# Side-chain changes in a nanobody against a bacterial DUF3892 protein

The starting design was a 116-residue nanobody, modelled with its three CDR loops and part of its framework against a bacterial DUF3892 domain-containing protein. All structures and outcomes here were computed rather than measured, so every effect on binding is a prediction.

Target sequence: MADRPVRQTGKDRDGDITSLADEGQRWSPIPKWRAIQDIENGSHTYYVPWLSGRTEIRVITTATGAKHLRTDRDATTRNNLEDLPNP

Starting nanobody: QVQLQESGGGLVQAGGSLRLSCAASGNTSSIWEMGWYRQAPGKEREFVAGIVEKLTMYADSVKGRFTISRDNAKNTVYLQMNSLKPEDTAVYYCAALLKTSTEIYWGQGTQVTVSS

A model of the two together, with the target as the first chain:
Amino acid sequence: MADRPVRQTGKDRDGDITSLADEGQRWSPIPKWRAIQDIENGSHTYYVPWLSGRTEIRVITTATGAKHLRTDRDATTRNNLEDLPNP
Amino acid sequence: QVQLQESGGGLVQAGGSLRLSCAASGNTSSIWEMGWYRQAPGKEREFVAGIVEKLTMYADSVKGRFTISRDNAKNTVYLQMNSLKPEDTAVYYCAALLKTSTEIYWGQGTQVTVSS
């Protein structure tokens, strides 16, 4: 199980996350569906290495069953993954 | 290699304002986050504020009083410190994380002293 730093995110035209990335990493980029699979089966962990301290990337399932990636900073504010730079 | 140079520290009365600057040089395209820590005498360094593109983050103790901003053309970040209190007295350090490392790079520090 590898612990993967994430400093970039791919987004679609609506701004929704499509991939996780980190410049120079062999695994990077990785599509969202694969990152979700990795997290849920315990194969890899993903995190953001902020100056303030790392935050874990987690899978959130909506009421309709759709799955999304979020940081674990809090559930009441904007998902900070959307604000990371593009690859 | 990046180099960080702080400026703007000084002595200010409680309730006053001060603006710190940190200019980055060298391989500035490798920087992913810039920000500020501070260290008061006898205490550990603590996070103050950080910025990645337009995403800003603040320690709870400074929210609403301090504002971090960035001038991309100058590779410079600023910390606008308003409503200063004596407990804000510390050496303020510019800090950076690179895109390819989790090690924090530090500036030399600038003293901020807030008098009653």

Residues are numbered sequentially along each chain, without an antibody numbering scheme. Target L51 lay among nanobody E33, Y37, F47, A95, L97 and I104, its backbone hydrogen-bonded by E33 and Y37. Beside it, target W50 met side chains from all three CDRs, while the CDR3 backbone hydrogen-bonded to target R7. Each round modified the best design so far, called the reference, and was compared with it.

## Round 1: W32E + E53I + S101E

W32 in CDR1 lay against target R7, W50, L84 and P85, E53 in CDR2 touched target P85, and the backbone of S101 in CDR3 bonded to R7. The variant ranked lower. E32 lost W50 and L84, I53 only grazed the target, and E101 kept the backbone bond. A new salt bridge from E33 to target R73 apparently could not offset the lost aromatic packing.

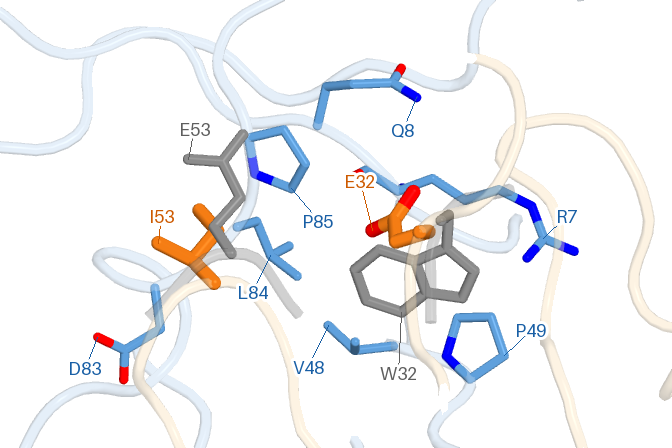
W32E and E53I near target R7, L84 and P85, with old side chains gray, new ones orange and target residues blue. Throughout, dashed lines are the polar contacts of just the one model drawn; the discussion ignores those that don't recur across predictions.

## Round 2: K99R + S101G

Both CDR3 residues had bonded to target R7 through their backbones. Predicted affinity rose, and this pair became the reference. Those bonds survived, and R99 added a salt bridge to target E23, which T100 now touched. W32 shifted from target L84 and P85 toward P49 and the R7 backbone. Arginine's reach and glycine's flexibility could each have helped.

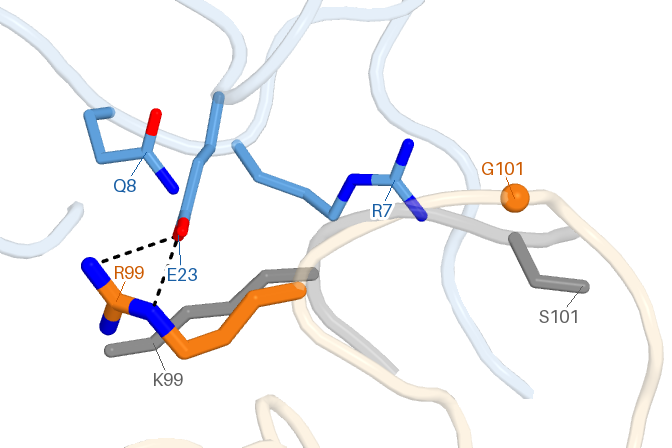
K99R and S101G beside target R7, Q8 and E23.

## Round 3: W32L + E53G + T100R

W32 had covered target R7 and V48 through W50, E53 had touched target P85, and T100 in CDR3 had rested on target E23. This combination scored far below the reference. L32 reached only R7 and P85, and G53 made no lasting contact. Although R100 hydrogen-bonded to the E23 backbone, losing the ring at 32 probably cost more.

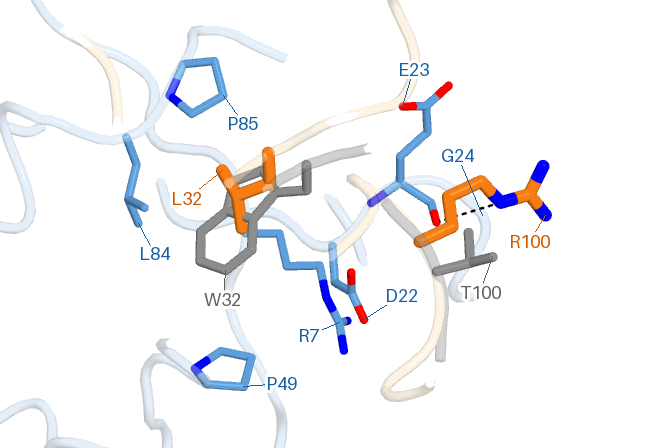
W32L and T100R near target R7, E23 and P85.

## Round 4: L55F + A96V

L55 in CDR2 had spanned target W50 and D83, whereas A96 in CDR3 only brushed target L51. The pair ranked lower. F55 kept D83 but lost W50, V96 remained peripheral, and W32 swung back toward target P85. The rigid ring may have fitted beside W50 less well than leucine.

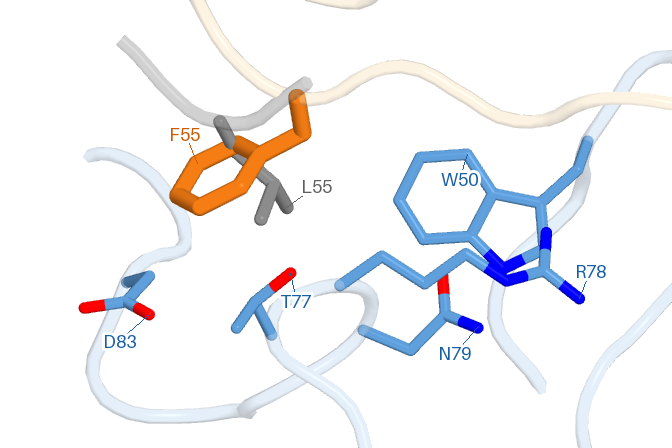
L55F near target W50 and D83.

## Round 5: L98Y + G101E

These CDR3 positions had engaged target R7 through backbone hydrogen bonds. Predicted affinity fell. Both bonds persisted, so the contacts offered no explanation.

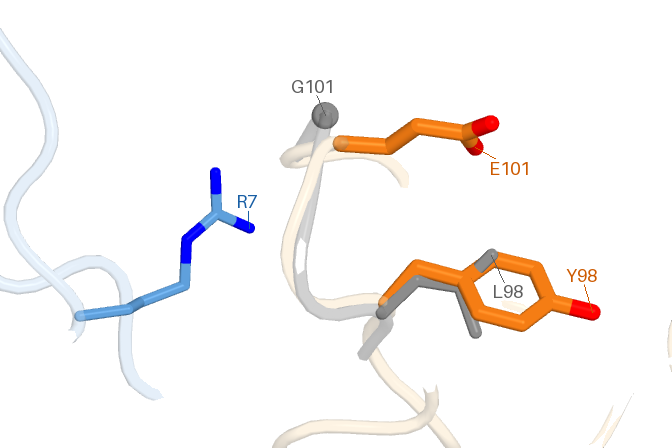
L98Y and G101E beside target R7.

## Round 6: L55S + A95R

L55 had packed against target W50 and D83, and A95 in CDR3 against target L51. The result ranked far lower, and no reliable binding pose emerged. Arginine plausibly crowded the hydrophobic pocket holding L51, while serine would have removed nonpolar surface beside W50.

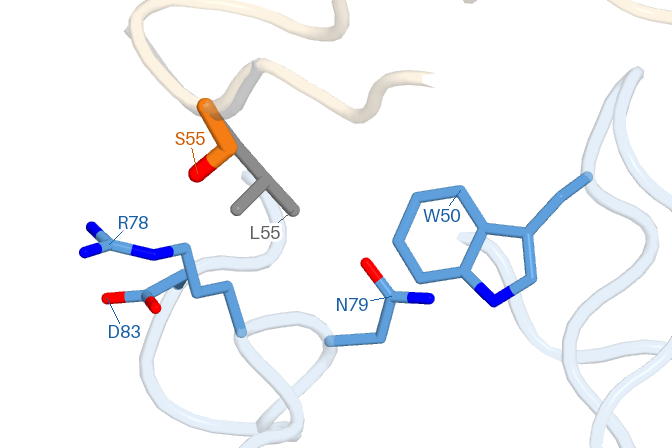
L55S overlaid on the reference pose, near target W50 and D83.

## Round 7: T100I + G101N

T100 had touched target E23, and the G101 backbone had bonded to target R7. The variant scored below the reference. Both interactions remained, and W32 and T102 even gained packing. The cause was unclear, though the loop may have preferred glycine's conformational freedom.

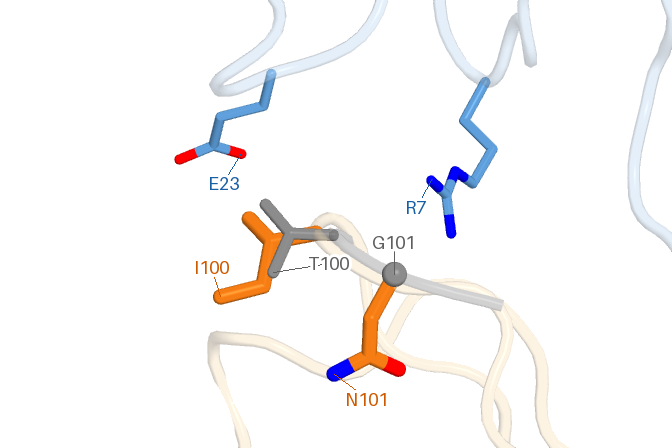
T100I and G101N near target R7 and E23.

## Round 8: E33F + M57F + R99W

E33 in CDR1 had bonded to the backbone of target L51, M57 in CDR2 had touched target W50, and R99 had paired with target E23. Predicted affinity fell sharply, and the complex could not be modelled with confidence. The aromatic replacements could supply neither E33's hydrogen bond nor R99's salt bridge, a likely cost, although no change was isolated.

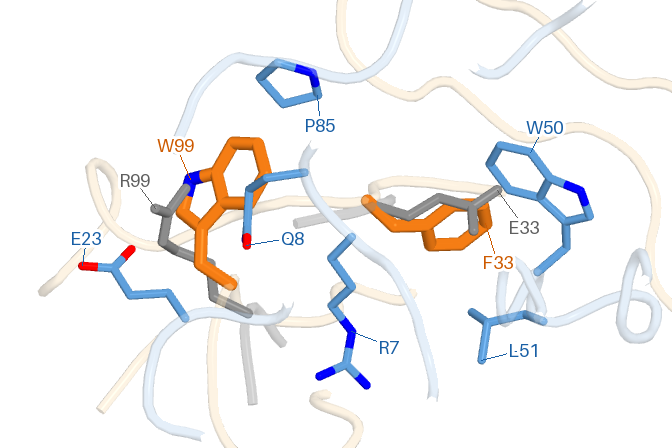
R99W and E33F near target E23, W50 and L51.

## Round 9: T100N + G101R

Threonine had rested on target E23, next to glycine's backbone bond with target R7. This design ranked far lower. N100 only skimmed target R7, E23 and Q25, R101 kept the bond, and W32 moved toward target P85. Looser packing and a positive charge near R7 may both have hurt.

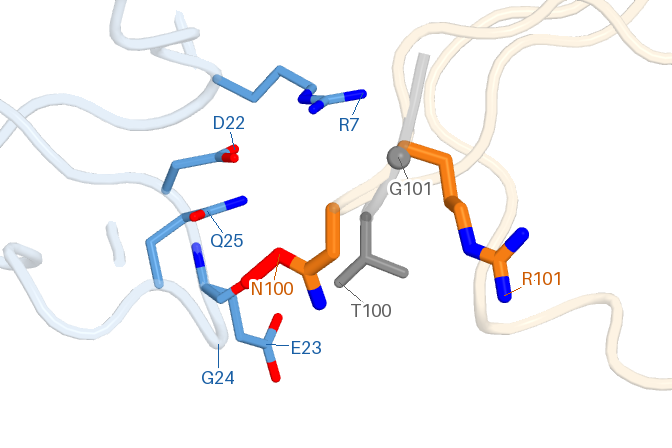
T100N and G101R near target R7, E23 and Q25.

## Round 10: W32F + E103D

W32 had lain across target R7, V48, P49 and W50, while E103 in CDR3 had no persistent contact. The variant scored above the reference and replaced it. F32 settled against target R7, W50 and L84, and D103 stayed off the interface. The smaller ring may have suited this nonpolar patch better, but an indirect effect of D103 remained possible.

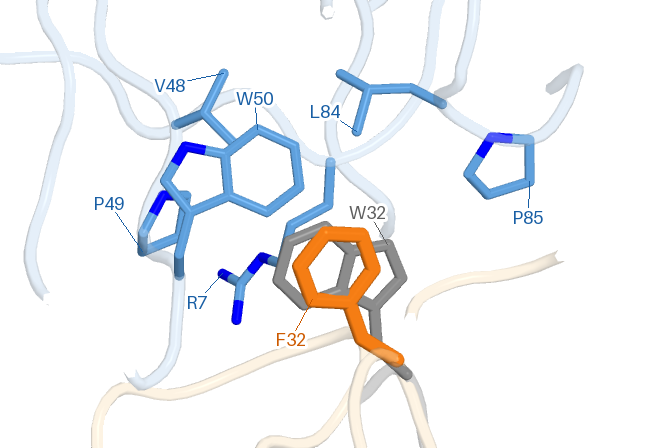
W32F among target R7, W50, L84 and P85.

## Round 11: A95S + R99H

A95 had touched target L51, and R99 had formed the salt bridge to target E23. Predicted affinity dropped. S95 still met L51, and H99 hydrogen-bonded to target Q8 but lost the bridge. Histidine, shorter and mostly neutral, was probably a poor partner for E23, and serine brought polarity into a hydrophobic pocket.

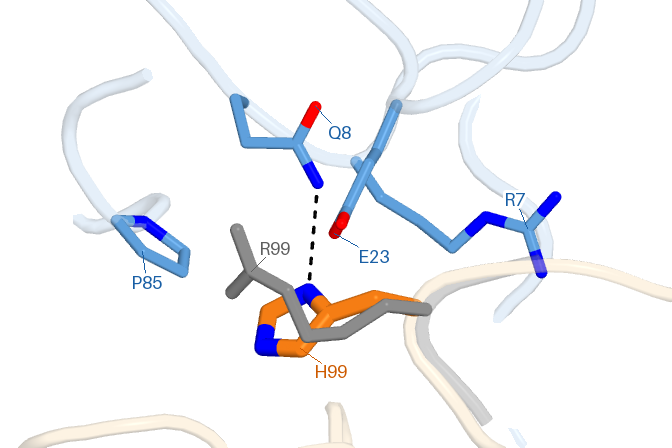
R99H near target Q8 and E23.

## Round 12: L98W + I104K

In CDR3, the L98 backbone had bonded to target R7, and I104 had flanked target L51. The pair ranked lower. Both contacts were retained, but charged lysine was presumably a less suitable neighbor for leucine.

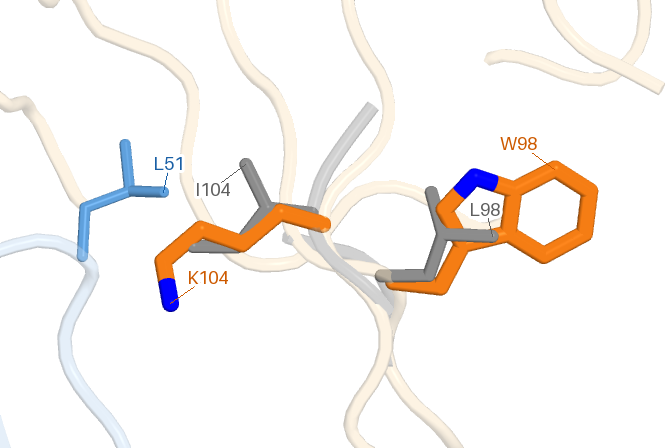
L98W and I104K, shown with target L51.

## Round 13: F32L + L98Q + G101Y

F32 had packed against target R7, W50 and L84, while the backbones of L98 and G101 held R7. The variant scored far below the reference and gave no dependable pose. Removing the ring and the glycine together may have unsettled both loops.

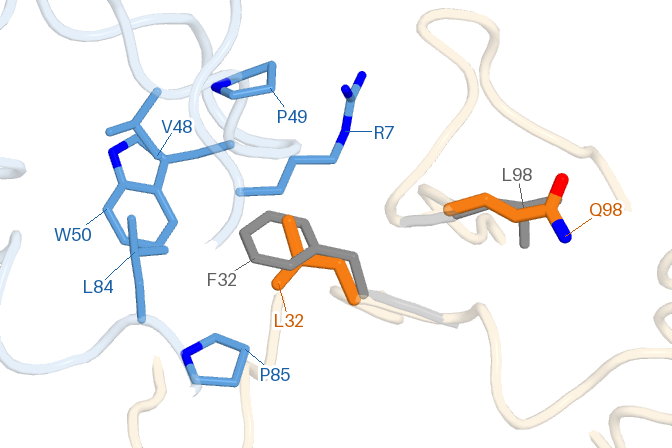
F32L and L98Q near target R7, W50 and L84.

## Round 14: F32V + L97I + G101I

F32 and G101 had the contacts just described, and L97 in CDR3 had spanned target W50 and L51. Predicted affinity fell steeply. I97 and I101 preserved their contacts, but V32 reached only target P85, and E33, E53 and T100 all lost packing. Valine was probably too short to fill the ring's place.

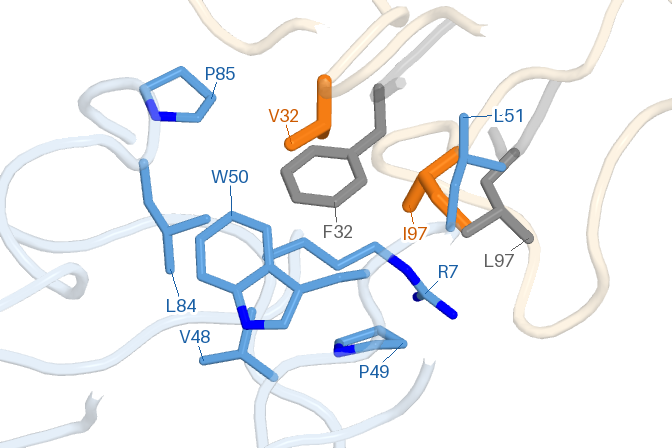
F32V and L97I near target W50, L51 and P85.

## Round 15: K54T + M57F + T102P

M57 had touched target W50 and R73, whereas K54 in CDR2 and T102 in CDR3 had no steady contacts. This design ranked higher and became the reference. F57 lay against target R73 and D74, T54 stayed clear, and P102 grazed target R7. R99 gained contacts with target Q8, P85 and N86, although F32 left R7, and E33 and V52 left W50.

The new ring may have packed favorably against arginine, and proline may have steadied CDR3. M57F had also appeared in round 8, suggesting that the accompanying changes drove that decline.

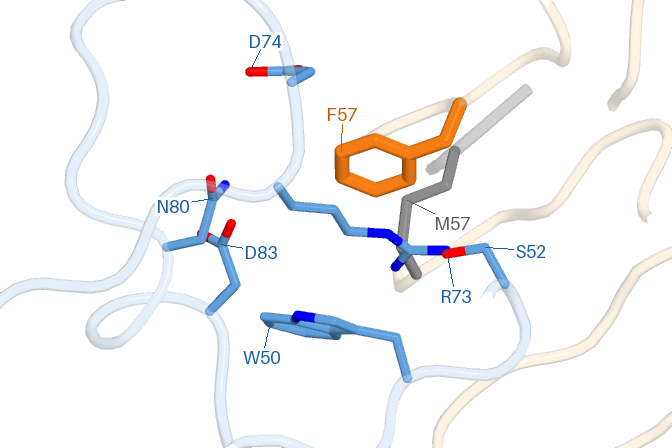
M57F near target W50, R73 and D74.

## Round 16: F57A + G101E

F57 had covered target R73 and D74, and G101 had kept its backbone bond to target R7. The variant scored below the reference. A57 lost D74, Y37 lost its packing on target L51, and R99 withdrew from target Q8 and P85, despite gains by F32, V52 and E53. This was consistent with a useful ring at 57, but G101E could also have been responsible.

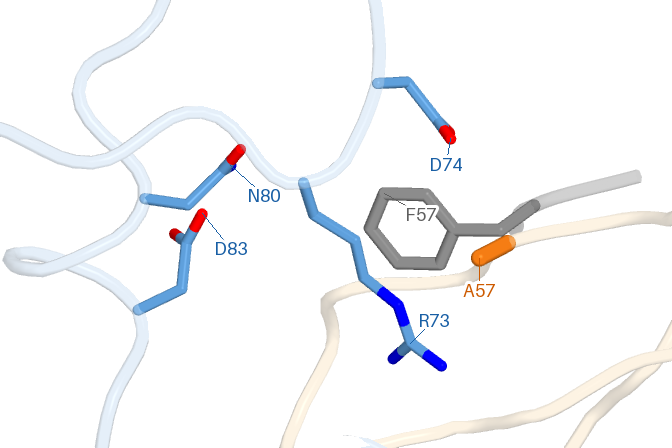
F57A beside target R73 and D74.

## The final design

The round 15 design was best overall and ranked far higher than the start, with a confidently predicted interface. It carried W32F + K54T + M57F + K99R + S101G + T102P + E103D.

Final nanobody: QVQLQESGGGLVQAGGSLRLSCAASGNTSSIFEMGWYRQAPGKEREFVAGIVETLTFYADSVKGRFTISRDNAKNTVYLQMNSLKPEDTAVYYCAALLRTGPDIYWGQGTQVTVSS

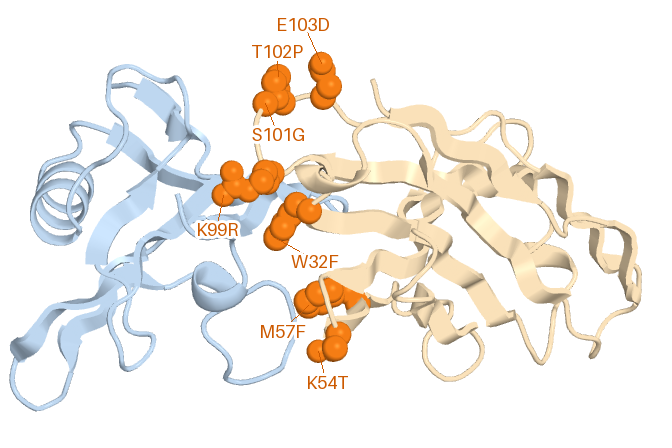
The final complex, with the target pale blue, the nanobody pale orange and side chains that differ from the start as orange spheres.

## What the target wants from a binder

The predictions favored enclosing target L51 with nanobody F47, L97, I104 and a small A95, while E33 and Y37 hydrogen-bonded to its backbone. They also favored an aromatic ring at nanobody position 32 against target W50, L84 and P85, leucine at 55 beside target D83, and phenylalanine at 57 against target R73 and D74. The preferred charge pairs joined nanobody R99 to target E23 and nanobody E33 to target R73. Near target R7, CDR3 bonded through its backbone and fared best with T100 and G101.

Features to avoid, according to these models, were a non-aromatic residue at 32, polar or charged replacements at 95 and 104, loss of arginine at 99, and any side chain at 101. Because changes were always tested in combination, each preference remains an inference.